# Side-chain swaps in a minibinder against a TerB family protein

The target was a TerB family tellurite resistance protein from Moorena.

Target sequence: MNTNKTLLAFLLALSDLDTPLSKAENKMLAEIGDQLDAQPLAWERYTKPKLLEMIAANPKLNQRYQSYYKQLDTTVDIPPDYIPTEAEIQPVNTPSRTSIMRGHKPKSSPTSYDQQINNIVIVVSRTEQPEAAVKQLPLEKLKQFLGTSKK

Starting minibinder: NRVVRRFRRKLRRFVRKYGLERSYRYYYRKLRRALRSRNPMKRLEALFDIAYGIFLARYKRTRSRRRKEAYRRFFTEADYAYEESKEELRRLLQ

Modelled complex:
């Protein structure tokens, strides 16, 4: 099962950020989340380039992103327990929860980590402080796993 | 180029199937320069940009779950035809 390394590296990098995203960055991230929710098939041509542009424009975010992306690129498989579950993302969900991210109810377990990673990014992108919201997710085990896999 | 013409015909058929003719005309005019490019790959890409523009605009405006699903199907059909056409065009151009 393939994992969207770009989105996962972005989440990890965002969780490391000490400073808030700018107002412009928040707006762009919200748009990325809306596009990802509306049509996952648009990822490669339309949505991914927009996210990478946002990351590249923020030097601290980009530095962490590149570091995590390299670690993920060298990792064969990520244990399923390290990806936040649907239940674990509920506390960061906003009060104006539309059902659009749940328009296609997931199976009892995700059949693709990409679907769950997409859901996480969509939920985080809709919060007022995405950098704070992502820190509420249980990502510490994954960070430790990536840091120790080739030590 | 016959690959680009074929994709345009398929896209127009999808547009008619989903009742999106007005949106198609709007984006066609907006992307007129790219659609007249001498590079057939750029013309193909511009036609696909029309499909995405239609999808995004219509998807955002409606609250109907049924209509949202229809617009997703429209883009999915366009995407499949685009990928097929893109591969065929690459083979012809090396």
């Amino acid at each position: 099962m393939n994992t969207n390394k770009t989105l996962l590296a972005f989440l990890l990098a965002l969780s490391d950020l000490d400073t808030p995203l700018s107002k412009a960055e928040n707006k762009m991230l919200a748009e990325i989340g809306d596009q990802l929710d509306a049509q996952p098939l648009a990822w490669e041509r339309y949505t991914k380039p927009k996210l990478l542009e946002m990351i590249a424009a923020n030097p601290k975010l980009n530095q962490r992103y590149q570091s995590y992306y390299k670690q993920l690129d060298t990792t064969v498989d990520i244990p399923p327990d390290y990806i936040p579950t649907e239940a674990e993302i509920q506390p960061v969900n906003t009060p104006s929860r539309t059902s659009i991210m749940r328009g296609h109810k997931p199976k009892s377990s995700p059949t693709s980590y990409d679907q769950q990673i997409n859901n996480i990014v969509i939920v985080v992108s809709r919060t007022e402080q995405p950098e704070a919201a992502v820190k509420q997710l249980p990502l510490e085990k994954l960070k430790q796993f990536l840091g120790t896999s080739k030590k | 180029n016959r690959v680009v013409r074929r994709f345009r015909r398929k896209l127009r058929r999808f547009v008619r199937k989903y009742g999106l003719e007005r949106s198609y005309r709007y984006y066609y005019r907006k992307l007129r320069r790219a659609l007249r490019s001498r590079n057939p790959m750029k013309r193909l890409e511009a036609l696909f940009d029309i499909a995405y523009g239609i999808f995004l605009a219509r998807y955002k405006r409606t609250r109907s779950r049924r209509r949202k699903e229809a617009y997703r199907r429209f883009f999915t059909e366009a995407d499949y035809a685009y990928e097929e056409s893109k591969e065929e065009l690459r083979r012809l151009l090396q």

Every structure and change in binding described here was predicted by computer rather than measured.

## Binder helix 3 and the target's Ala38 to Tyr46 stretch

The first mutant changed binder Asp49 to Gln, and the predicted effect was strongly negative. In the starting design, this helix 3 aspartate formed a salt bridge with target Arg45 and a hydrogen bond to target Tyr46. Glutamine is neutral and longer, so it probably matched neither the charge nor the spacing. The mutant could not be placed reliably on the target, leaving its own contacts unknown.

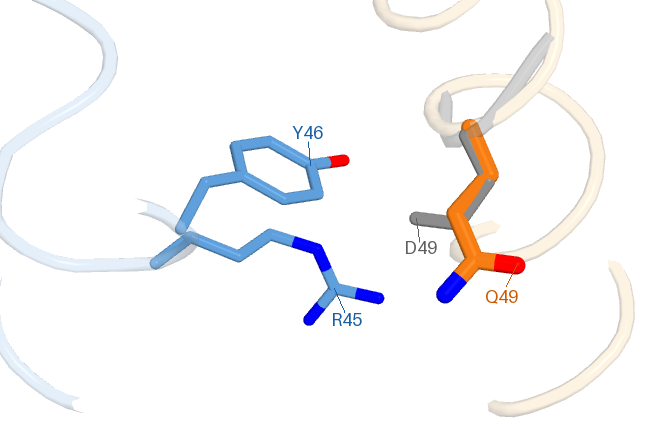
Asp49 to Gln laid onto the earlier pose, with the old side chain gray, the new one orange, and target Arg45 and Tyr46 blue. In every panel, a dashed line is a polar contact in that particular model; the text counts only contacts that most of the models share.

Swapping binder Phe55 to Ile, again in the starting design, was predicted to destabilize the complex severely. The ring, further along helix 3, had rested against target Ala38 and Gln39, whereas isoleucine gave no trustworthy binding arrangement. Both residues are hydrophobic, but a shorter, branched side chain may not cover the surface that a flat ring does.

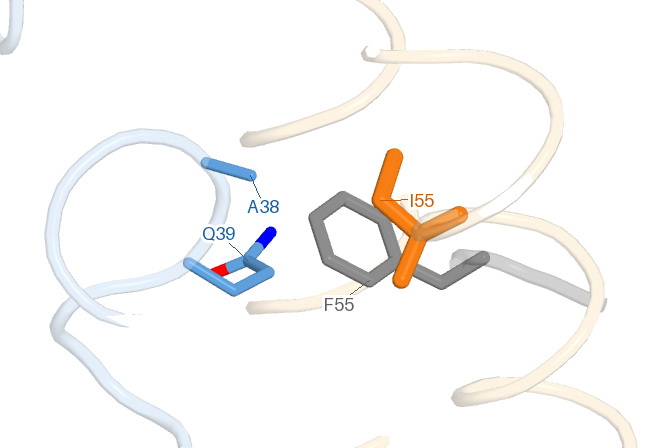
Phe55 to Ile, beside target Ala38 and Gln39.

With binder Phe55 changed to Tyr, predicted affinity fell sharply. No dependable pose emerged to show what became of the packing on target Ala38 and Gln39. Tyrosine adds only a hydroxyl, which suggests that the ring tip had little room or no partner for a polar group.

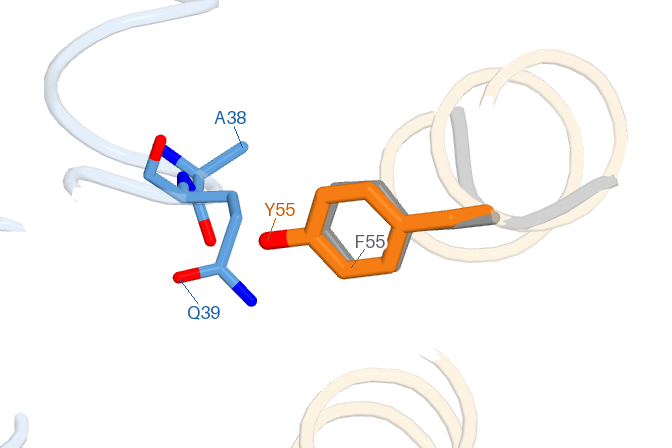
Phe55 to Tyr superimposed on the earlier pose, with target Ala38 and Gln39.

The modelled interaction got stronger when binder Phe48 was changed to Met. Phenylalanine had leaned from helix 3 onto target Arg45 and Tyr46. Methionine instead made a backbone hydrogen bond with Tyr46, and binder Tyr82 came to rest against Arg45. A slimmer, more flexible side chain may have let the helix settle better against this target loop. The Met48 mutant became the running best.

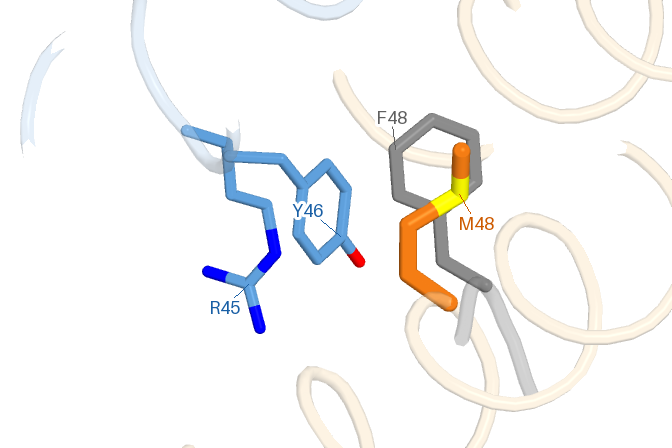
Phe48 to Met, next to target Arg45 and Tyr46.

On the Met48 background, binder Asp49 to Pro was expected to give a much weaker binder. Aspartate here made two hydrogen bonds with target Tyr46, one involving backbone, while the proline mutant had no convincing placement. Proline lacks both a polar side chain and a backbone NH, so it could have removed bonding and distorted helix 3 at once.

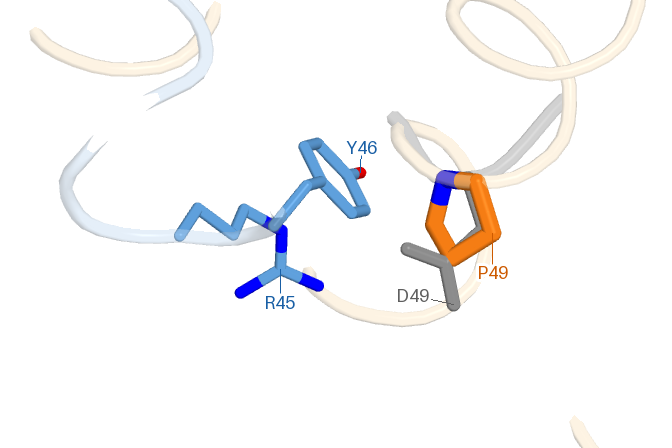
Asp49 to Pro laid onto the earlier pose, with target Arg45 and Tyr46.

Changing binder Asp49 to Thr also had a large negative predicted effect. The pose became too uncertain to tell whether either bond to target Tyr46 survived. Threonine can hydrogen bond, as can glutamine, so the three swaps at this position suggest that polarity was insufficient and that aspartate's short, charged side chain mattered.

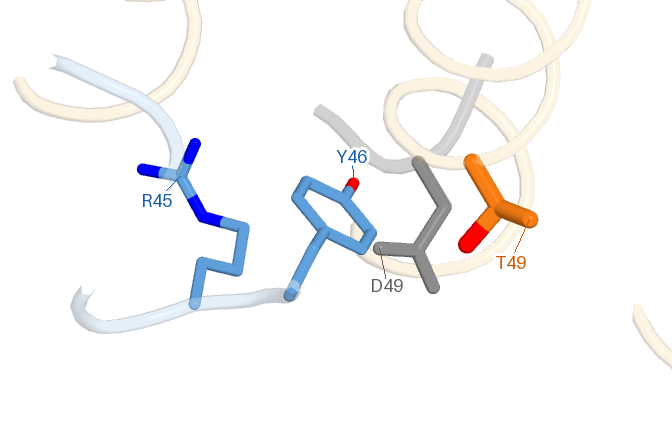
Asp49 to Thr, near target Arg45 and Tyr46.

## The aromatic residues in the middle of helix 3

Binder Tyr52 to Phe left predicted affinity about where it was. Tyrosine had hydrogen bonded to target Gln35 and lain against target Ala42 and Tyr46. Phenylalanine lost the bond but retained both packing contacts, implying that the hydroxyl contributed little. The running best kept its tyrosine.

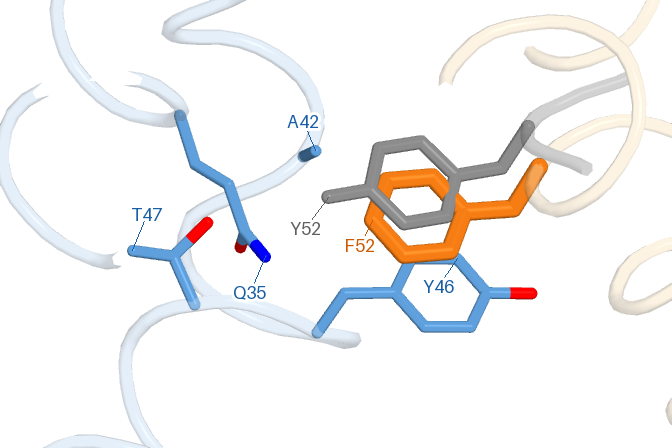
Tyr52 to Phe among target Gln35, Ala42, Tyr46 and Thr47.

The binder Tyr52 to Gln swap was predicted to destabilize the complex. Glutamine touched and hydrogen bonded to target Tyr46, but gave up Gln35 and Ala42, and the binder shifted. Binder Met48 and Asp49 lost their backbone hydrogen bonds with Tyr46, and binder Arg72 lost its bond to the backbone of target Asp37.

In exchange, Met48 packed against Tyr46, Asp49 formed a salt bridge with target Lys50, and binder Phe55 met target Gln35. These contacts apparently made up for only part of the loss.

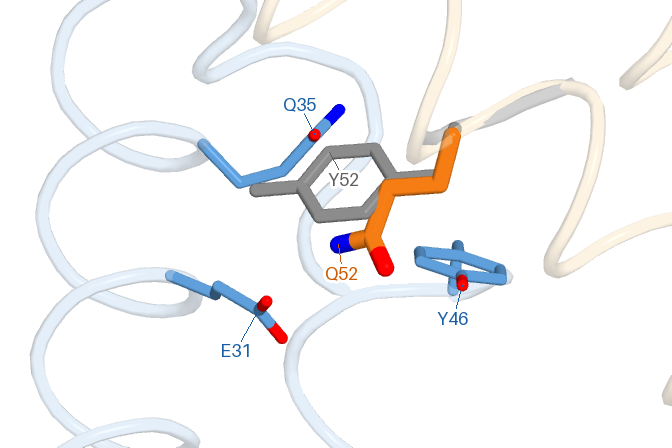
Tyr52 to Gln with the old binder laid onto the new pose, showing target Glu31, Gln35 and Tyr46.

Predicted affinity dropped steeply for binder Tyr52 to Leu. Where tyrosine had reached target Gln35, Ala42 and Tyr46, leucine yielded no reliable complex. Since phenylalanine had been tolerated, the position probably depended on the size and flatness of a ring more than on hydrophobicity alone.

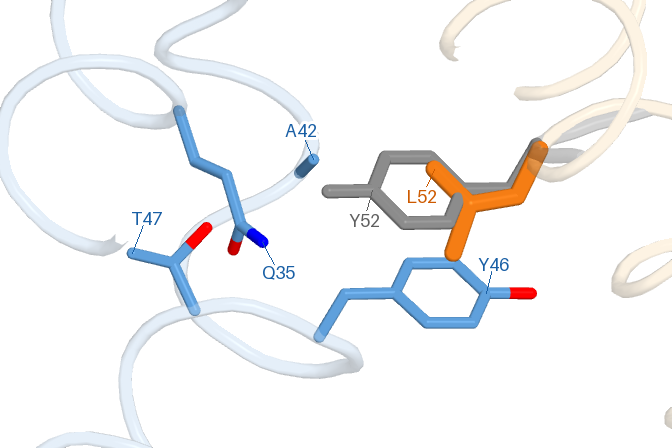
Tyr52 to Leu superimposed on the earlier pose, with target Gln35, Ala42, Tyr46 and Thr47.

Binder Phe55 to Tyr, this time alongside Met48, made the modelled interaction far weaker. Phenylalanine had still covered target Ala38 and Gln39, and the tyrosine mutant again could not be positioned with confidence. The change at position 48 had evidently not made the hydroxyl acceptable.

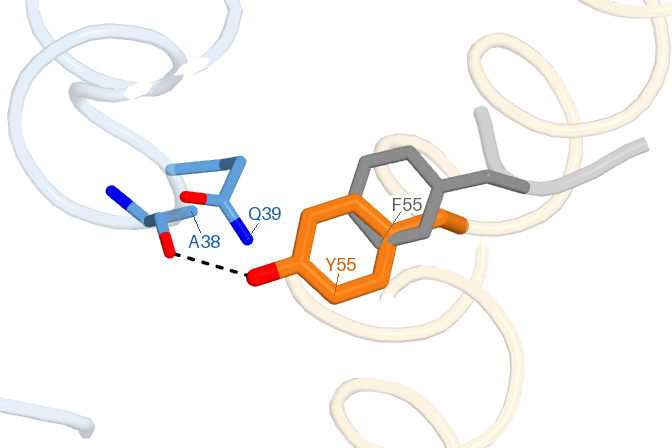
Phe55 to Tyr, facing target Ala38 and Gln39.

## Binder helix 4 near target Leu41 and Arg45

Swapping binder Asp79 to His raised predicted affinity by a large margin. The helix 4 aspartate had only grazed target Leu41, whereas histidine packed against it, and binder Tyr80 joined in. A carboxylate is costly to strip of water beside a leucine, so a largely neutral ring was plausibly a better neighbour. This mutant, carrying Met48 and His79, became the running best.

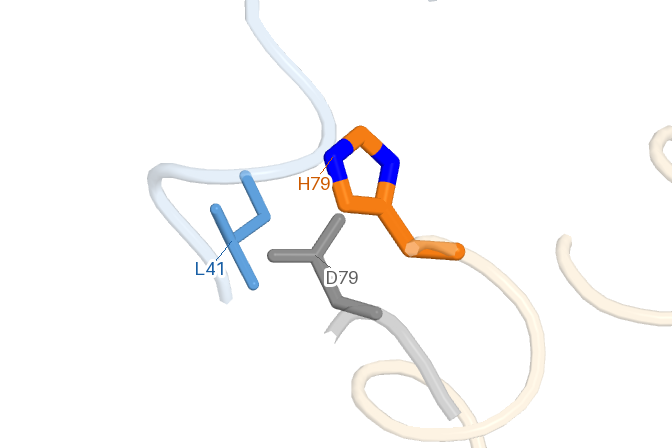
Asp79 to His, beside target Leu41.

On that background, the predicted effect of binder Tyr82 to Asp was roughly neutral. This helix 4 tyrosine now only brushed target Arg45, and aspartate made no lasting contact with the target. Binder Lys86 came close to the likewise positive Arg45, with no evident net cost. Position 82 seemed peripheral, and the swap was not carried forward.

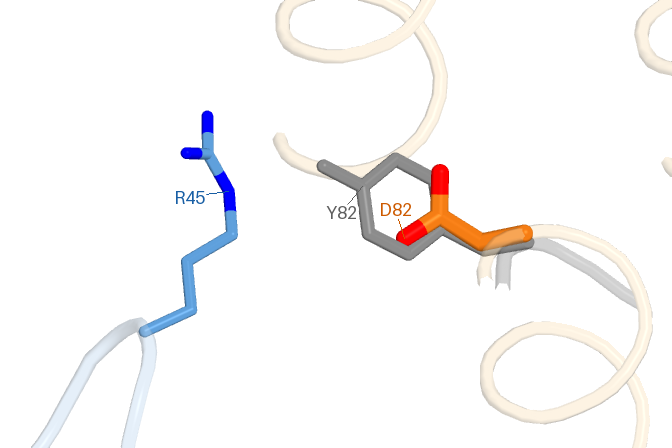
Tyr82 to Asp, shown with target Arg45.

## Binder helix 3 against target Tyr46

Binder Tyr52 to Leu, now with His79 present, was expected to be a far weaker binder than the running best. Leucine sat against target Arg45 and Tyr46, losing tyrosine's contacts with Gln35 and Ala42. Binder Leu56 also reached Tyr46, but all three hydrogen bonds linking binder Met48 and Asp49 to that residue disappeared. The ring at 52 may therefore have helped hold Tyr46 where neighbouring binder residues could bond to it.

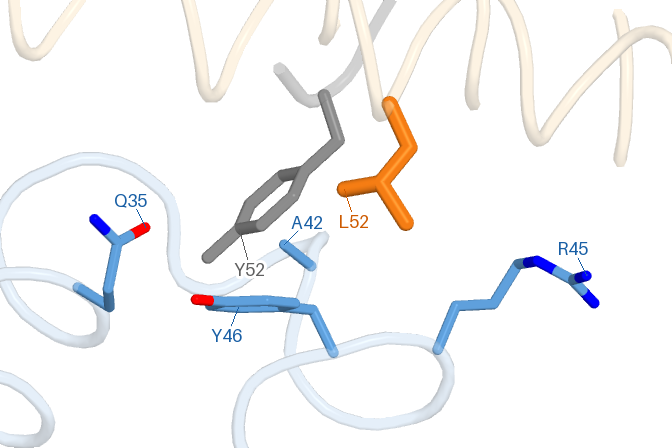
Tyr52 to Leu among target Gln35, Ala42, Arg45 and Tyr46.

## Binder helix 4 near target Asp37 to Gln39

Changing binder Arg72 to Trp was predicted to destabilize the complex greatly. Arginine had reached from helix 4 to hydrogen bond with the backbone of target Asp37 and Ala38, while packing against Ala38 and making a backbone hydrogen bond with Gln39. Tryptophan retained only the Ala38 bond and lay against target Gln39 and Gly103. Asp37 and Ala38 sit at the end of a target helix, where exposed carbonyls probably suited arginine's positive charge and multiple donors better than a bulky ring with one donor.

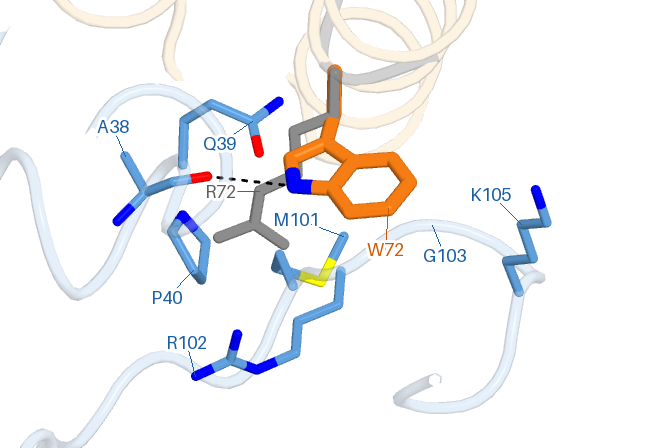
Arg72 to Trp with the old binder laid onto the new pose, showing target residues including Ala38, Gln39 and Gly103.

The modelled interaction got weaker with binder Arg72 changed to Glu. Glutamate kept the backbone hydrogen bond with target Gln39 and found a salt bridge with target Lys107. Its side chain cannot donate to carbonyls, however, and the bonds to target Asp37 and Ala38 vanished, as did binder Phe55's packing on Ala38. The new salt bridge may explain why the loss was smaller than with tryptophan.

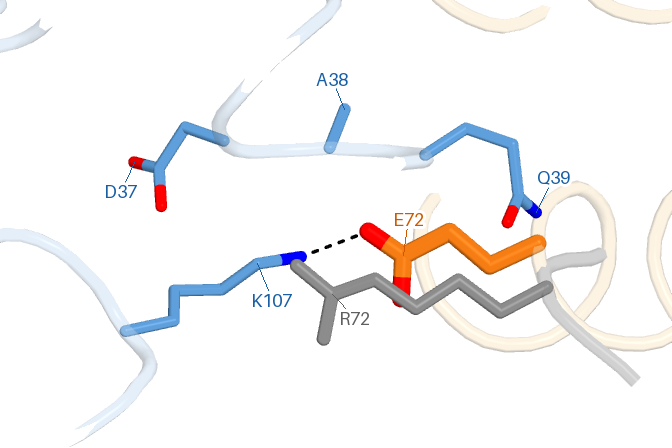
Arg72 to Glu, with target Asp37, Ala38, Gln39 and Lys107.

## The interface as a whole

The best design overall combined Phe48 to Met with Asp79 to His. Its interface was modelled with confidence, and it was expected to be a much stronger binder than the start.

Final sequence: NRVVRRFRRKLRRFVRKYGLERSYRYYYRKLRRALRSRNPMKRLEALMDIAYGIFLARYKRTRSRRRKEAYRRFFTEAHYAYEESKEELRRLLQ

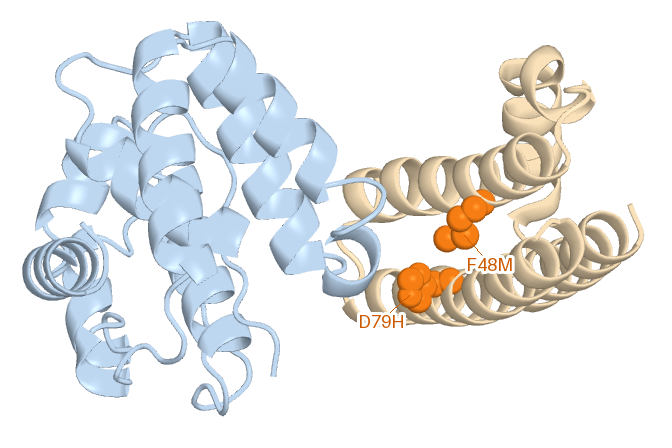
The whole final complex, with the target pale blue, the binder pale orange, and the side chains that differ from the start as orange spheres.

On binder helix 3, the predictions favored methionine over phenylalanine at 48, and aspartate at 49 to engage target Arg45 and Tyr46. They also favored tyrosine or phenylalanine at 52 against target Ala42 and Tyr46, and phenylalanine at 55 over target Ala38 and Gln39. On helix 4, they preferred arginine at 72 to bond with the target backbone and histidine at 79 against target Leu41, while position 82 accepted either residue tried. Binder Glu45, Tyr59, Phe75, Thr76 and Tyr80 also made contacts but were never varied.

The predictions argued against removing the carboxylate at 49, losing the ring at 52 or 55, adding a hydroxyl at 55, putting tryptophan or glutamate at 72, and leaving aspartate at 79 beside the target's leucine.